The binder covers a patch made mostly of loops on a Peptidase C39-like protein from Burkholderiaceae. This surface mixes aromatic and aliphatic side chains with acidic ones, and the binder meets it with three strands, a helix and nearby loops.

Target sequence: MPAIPTTVTMTGAGFVPAFRRVQQSGDFDCSFAVIAMICGTTLEAVRNVAIERFRHPVHGPYWITGDFIARLLAHYGYDTGMYEEPASVSEIPDLAFALVDYDDQTNLGRHVLFHRARASHDESVVISYVIDPAYWVGPQDYVRTSLPEIQWFLEVYAKRGA

Starting binder: PKKWLLDAIEEKVEEAKSEVKEGEILEVEVYLQSLDKKRVAIQVLLPVKKGDEEEVYEFVYRVRK

All structures and binding effects here are computational predictions, with no experimental measurements behind them. Each mutant is built from, and compared with, the best design so far, called the current lead. Every swap is in the binder.

## Mutant 1: Neighboring strands

Problem: The binder's Leu32 rests on target Leu108, Gln33 touches target Phe28 and hydrogen-bonds to the Gly109 backbone, and Ile42 grazes Phe28. What does Leu32Asp+Gln33Ile+Ile42Phe do?

Solution: It ranks far lower, with no reliable placement on the target. Adding charge beside a leucine and removing a hydrogen-bonding amide could both hurt.

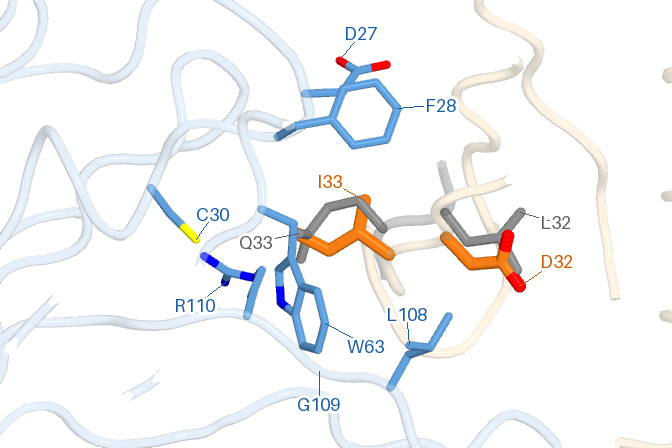
Gln33Ile and Leu32Asp near target Phe28, Leu108 and Gly109, with old side chains gray, new ones orange and target residues blue. In every panel, a dashed line is a polar contact in that particular model; the discussion ignores those that don't recur across predictions.

## Mutant 2: Two charges

Problem: Binder Arg39 brushes target Trp136, while Glu58 has no consistent partner. How does Arg39Glu+Glu58Ser fare?

Solution: The calculation disfavors it and leaves the pose uncertain. Such sparse contacts offer little explanation.

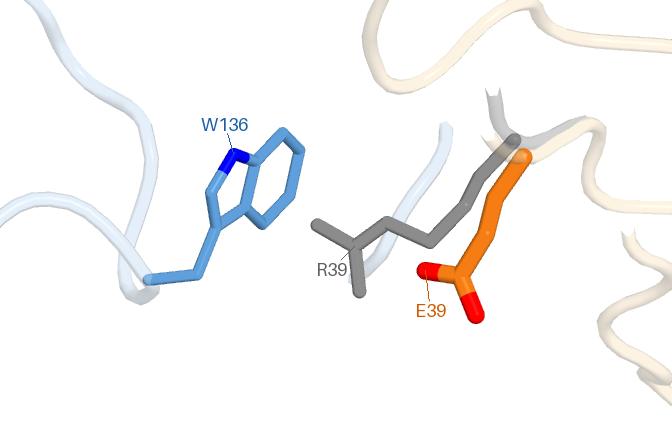
Arg39Glu beside target Trp136.

## Mutant 3: Helix and sheet

Problem: Binder Leu5 sits against target Thr106, Val40 meets target Leu108, and Glu58 is free. What about Leu5Ile+Val40Tyr+Glu58Leu?

Solution: By the model, it is much less likely to bind, and no dependable pose emerges. Tyrosine may crowd Leu108, though any of the swaps could contribute.

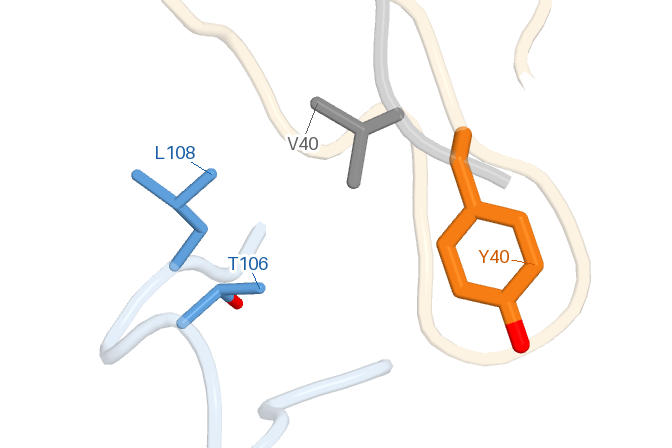
Val40Tyr, overlaid on the earlier pose, with target Thr106 and Leu108.

## Mutant 4: A hydroxyl group

Problem: Ser34, in the binder's first strand, hydrogen-bonds to the backbone of target Asp101 and lies against Leu108 and Gly109. What follows from Ser34Ala?

Solution: It ranks far higher and becomes the current lead. Alanine keeps the Leu108 and Gly109 contacts without the hydrogen bond, while binder Trp4 and Lys65 lose some packing. A methyl group probably suits this spot because a hydroxyl is costly to strip of water.

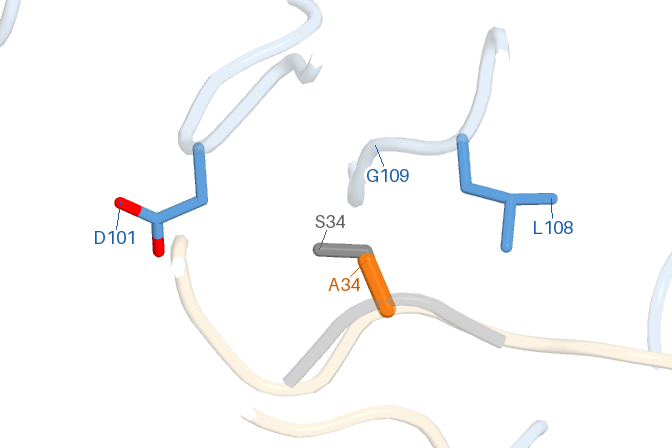
Ser34Ala with target Asp101, Leu108 and Gly109.

## Mutant 5: Two tyrosines

Problem: Binder Leu32 leans on target Leu108, and Asp36 skims target Asp101. Where does Leu32Tyr+Asp36Tyr land?

Solution: It ranks far lower and cannot be placed with confidence. One or both rings may be too bulky for this strand's position.

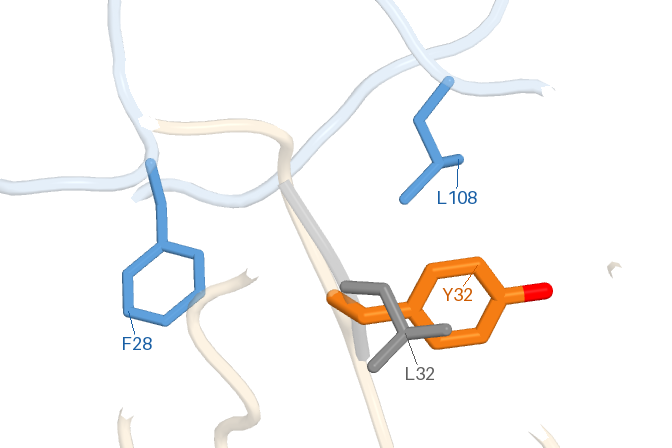
Leu32Tyr with target Phe28 and Leu108.

## Mutant 6: Amide to ring

Problem: Gln43, in the binder's second strand, touches target Phe28 and hydrogen-bonds to the His59 backbone. What does Gln43Phe change?

Solution: The calculation strongly disfavors it. The ring meets target Phe28, Gly60 and Pro61, and binder Glu58 bonds to the Gly60 backbone. The His59 bond goes, as does binder Val60's contact with Phe28, but this exchange does not clearly explain the drop.

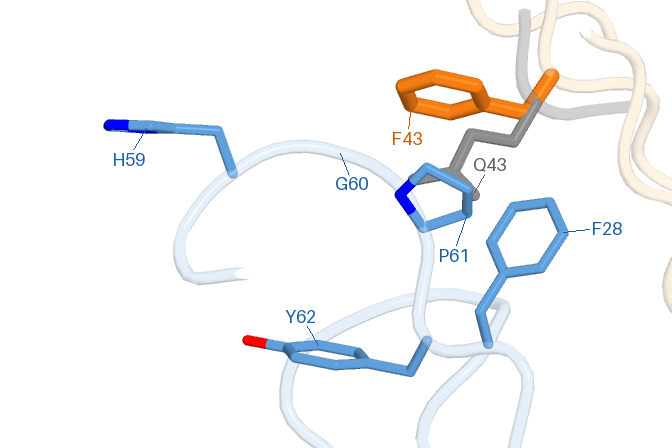
Gln43Phe with target Phe28, His59, Gly60 and Pro61.

## Mutant 7: Shorter side chains

Problem: Binder Leu5 contacts target Thr106, and Glu58 now lightly touches target His59 and Tyr62. How does Leu5Gly+Glu58Ala compare?

Solution: It ranks far below the current lead. Neither new residue holds a contact, and binder Lys2 leaves target Gln105. Glycine may loosen the helix as well as removing its packing.

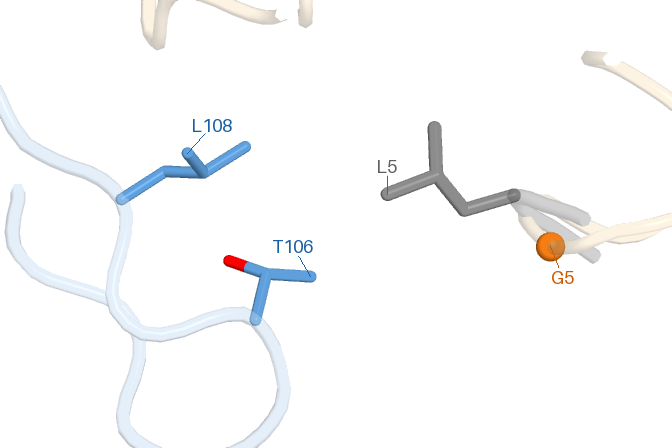
Leu5Gly with target Thr106 and Leu108.

## Mutant 8: Leucine to lysine

Problem: Binder Leu35 nestles against target Asp27 and Trp136, and its backbone hydrogen-bonds to Arg110. What happens with Leu35Lys?

Solution: The model finds binding much less likely and gives no trustworthy pose. Although Asp27 is acidic, this site seems to prefer a nonpolar group, and nearby Arg110 could repel lysine.

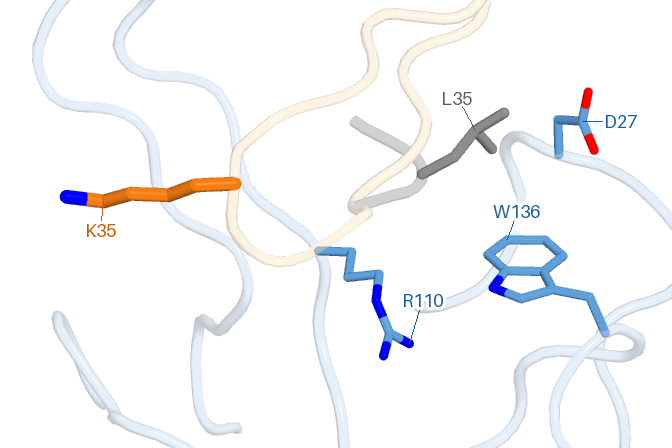
Leu35Lys, overlaid on the earlier pose, with target Asp27, Arg110 and Trp136.

## Mutant 9: Redistributing bulk

Problem: Binder Leu32 covers target Leu108, and Ala41 sits against target Asp27 and Phe28. What does Leu32Ala+Ala41Val yield?

Solution: It ranks lower. Both positions keep their partners, but binder Gln33 moves its hydrogen bond from the backbone of target Gly109 to that of Asp27, suggesting a shifted fit.

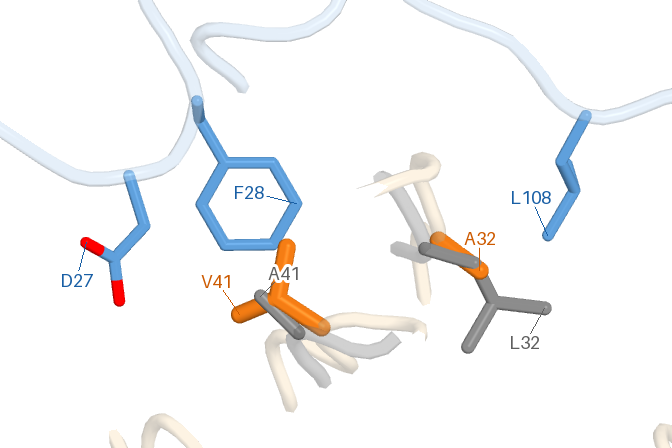
Ala41Val and Leu32Ala with target Asp27, Phe28 and Leu108.

## Mutant 10: Size and charge

Problem: Binder Ala41 meets target Asp27 and Phe28, Glu58 grazes His59 and Tyr62, and Arg62 forms a salt bridge with Asp27 and a hydrogen bond with Tyr135. How does Ala41Met+Glu58Ala+Arg62Glu rank?

Solution: It falls far lower, with its placement unresolved. Glutamate would face a like charge at Asp27, and methionine may not fit.

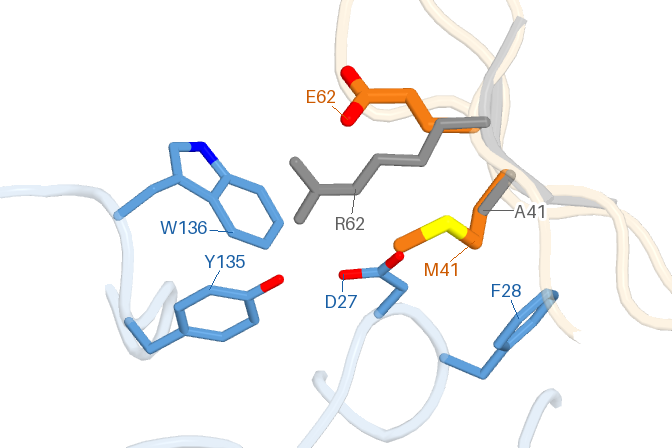
Ala41Met and Arg62Glu, overlaid on the earlier pose, with target Asp27, Phe28 and Tyr135.

## Mutant 11: The amino terminus

Problem: Binder Lys2 touches target Gln105, while Pro1 and Leu6 have no regular partners. What comes of Pro1Met+Lys2Ala+Leu6Arg?

Solution: The calculation favors it, and all three swaps enter the current lead. Ala2 keeps the Gln105 contact and adds a hydrogen bond between their backbones. Met1 brushes Gln105, and Arg6 makes no lasting contact. The terminus may settle better, though no single swap can take the credit.

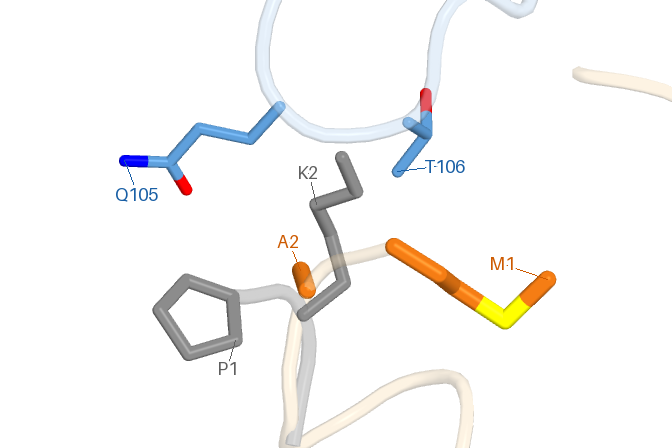
Lys2Ala and Pro1Met with target Gln105 and Thr106.

## Mutant 12: Position 43

Problem: Binder Gln43 now touches target Tyr62 as well as Phe28, and still bonds to the His59 backbone. What does Gln43Phe do in this setting?

Solution: It ranks far lower, this time without a credible pose. The altered terminus evidently does not make this swap acceptable.

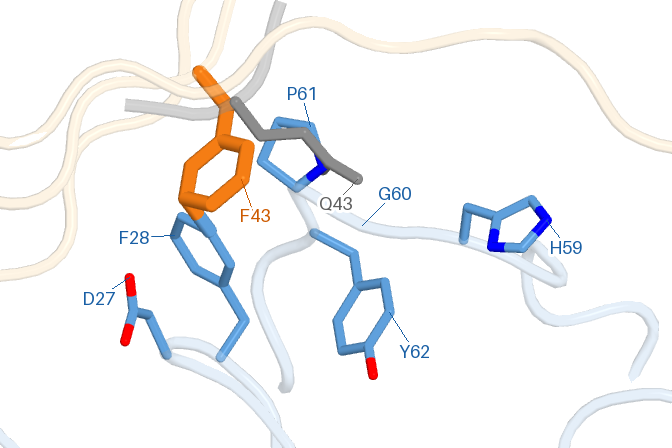
Gln43Phe with target Phe28, His59 and Tyr62.

## Mutant 13: A methyl group

Problem: Binder Ala41 presses its methyl against target Asp27 and Phe28. What is the effect of Ala41Gly?

Solution: Binding becomes much less likely, by the model. Glycine only grazes Phe28, and binder Ala2 loses target Gln105. Binder Gln33 gives up its Gly109 bond for the Asp27 backbone and packs against Trp63. The methyl probably fills a small space and steadies the strand.

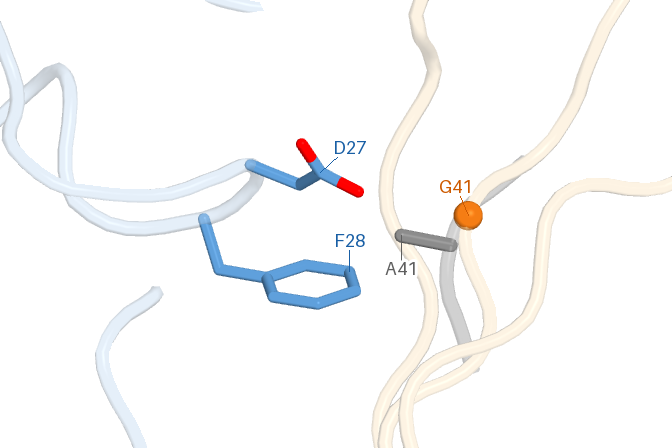
Ala41Gly with target Asp27 and Phe28.

## Mutant 14: The second strand

Problem: Binder Gln43 contacts target Phe28, Tyr62 and the His59 backbone, while Pro47 has no steady partner. How does Gln43Phe+Pro47Tyr fare?

Solution: It ranks higher and becomes the current lead. Phe43 lies against target Phe28, Gly60 and Pro61. Binder Tyr31 gains target Trp63, Glu58 bonds to the Gly60 backbone, and Val60 leaves Phe28.

Tyr47 is the only difference from mutant 12, yet it holds no target contact. Replacing proline may help the strand support Phe43, but Pro47Tyr is untested alone.

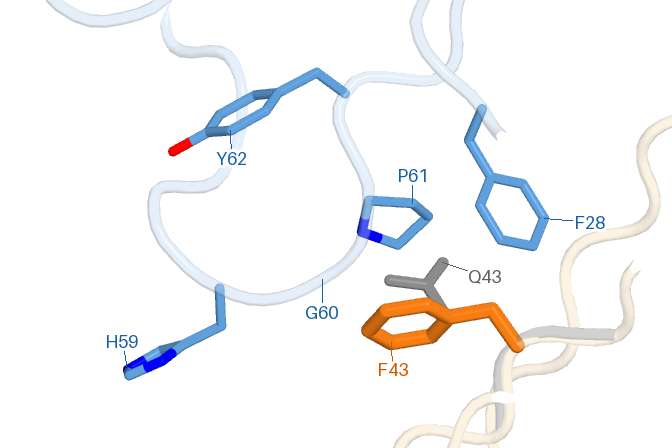
Gln43Phe with target Phe28, Gly60 and Pro61.

## Mutant 15: Three positions

Problem: Binder Trp4 skims target Thr106, and Ala41 meets Asp27 and Phe28. Gln33 touches Phe28 and hydrogen-bonds to Trp63 and the Gly109 backbone. What about Trp4Gln+Gln33Trp+Ala41Leu?

Solution: The calculation heavily disfavors it and finds no convincing pose. Two larger side chains may overfill the space around Phe28, and the glutamine's bonds would be lost.

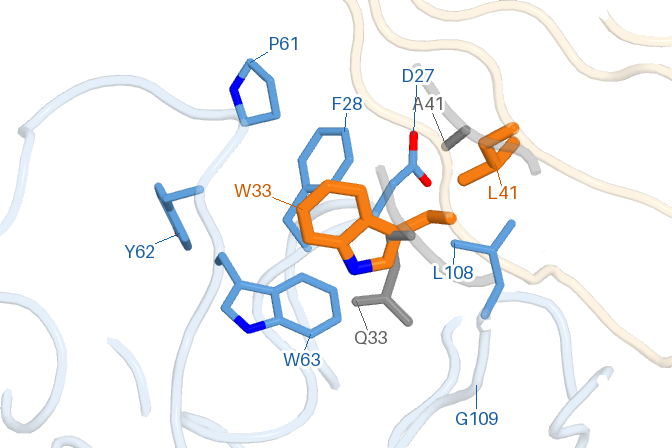
Gln33Trp and Ala41Leu with target Asp27, Phe28, Trp63 and Gly109.

## Mutant 16: Arginine to tyrosine

Problem: Binder Arg39 has only a glancing contact with target Trp136. What does Arg39Tyr do?

Solution: It ranks far lower, and its pose is uncertain. That faint contact cannot explain the result. Since mutant 2 also removes this arginine, its charge or structural role may matter.

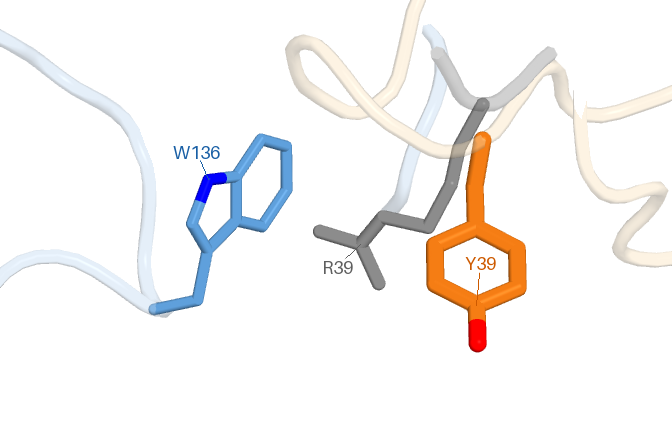
Arg39Tyr, overlaid on the earlier pose, beside target Trp136.

## Mutant 17: Around the turn

Problem: Binder Asp36 brushes target Asp101, while Lys37 rests on Asp101 and forms a salt bridge with Glu149. How does Asp36Thr+Lys37Tyr compare?

Solution: By the model, it is much less likely to bind. Thr36 grazes Asp101, and Tyr37 only skims Asp101 and Asp103. Losing a positive charge among these acids is a plausible cause, though the swaps are not separated.

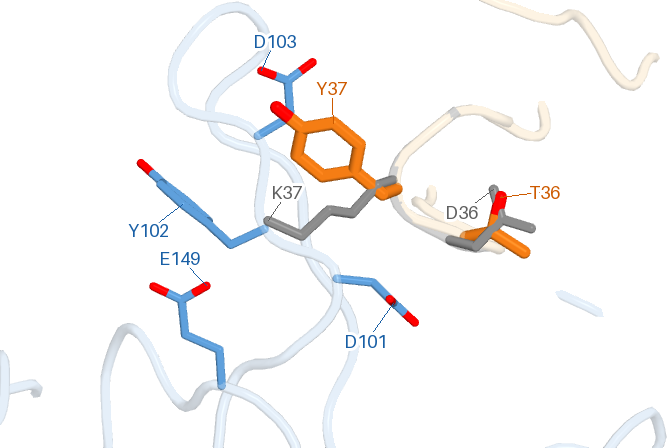
Lys37Tyr and Asp36Thr with target Asp101, Asp103 and Glu149.

## What this target wants

The best design is mutant 14, which carries Pro1Met+Lys2Ala+Leu6Arg+Ser34Ala+Gln43Phe+Pro47Tyr. It ranks far above the starting binder and has a confidently predicted interface.

Final binder: MAKWLRDAIEEKVEEAKSEVKEGEILEVEVYLQALDKKRVAIFVLLYVKKGDEEEVYEFVYRVRK

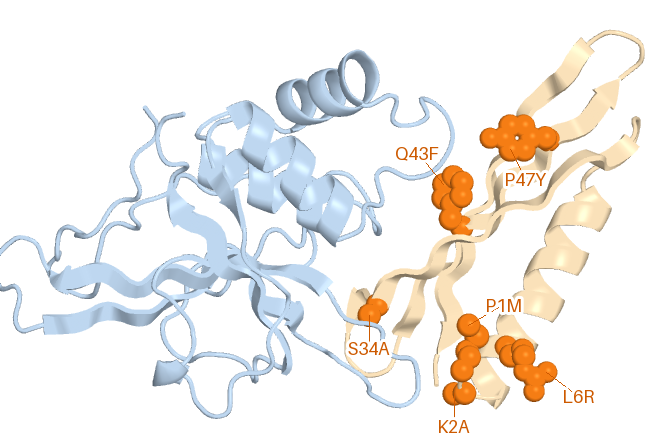
The final complex, with the target pale blue, the binder pale orange and side chains that differ from the start as orange spheres.

The predictions favor a close, largely nonpolar center. Single swaps support alanine at binder position 34 against target Leu108 and Gly109, Leu35 against Trp136, and Ala41 against Asp27 and Phe28. Combined swaps suggest keeping binder Leu32 and Val40 on Leu108, Leu5 on Thr106, and Gln33 for its bonds to Trp63 and Gly109.

Around that center, the favored design answers acids with positive side chains: binder Lys37 pairs with target Glu149, Arg62 with Asp27, and Lys65 with Asp103. Binder Arg39 also appears worth keeping, and the Met1, Ala2 and Arg6 set is favored as a group, with Ala2 on target Gln105.

The calculations argue against lysine at binder position 35, glycine at 41 and tyrosine at 39, and less directly against extra bulk at 32, 33, 40 and 41. They favor Phe43 only in the company of Tyr47.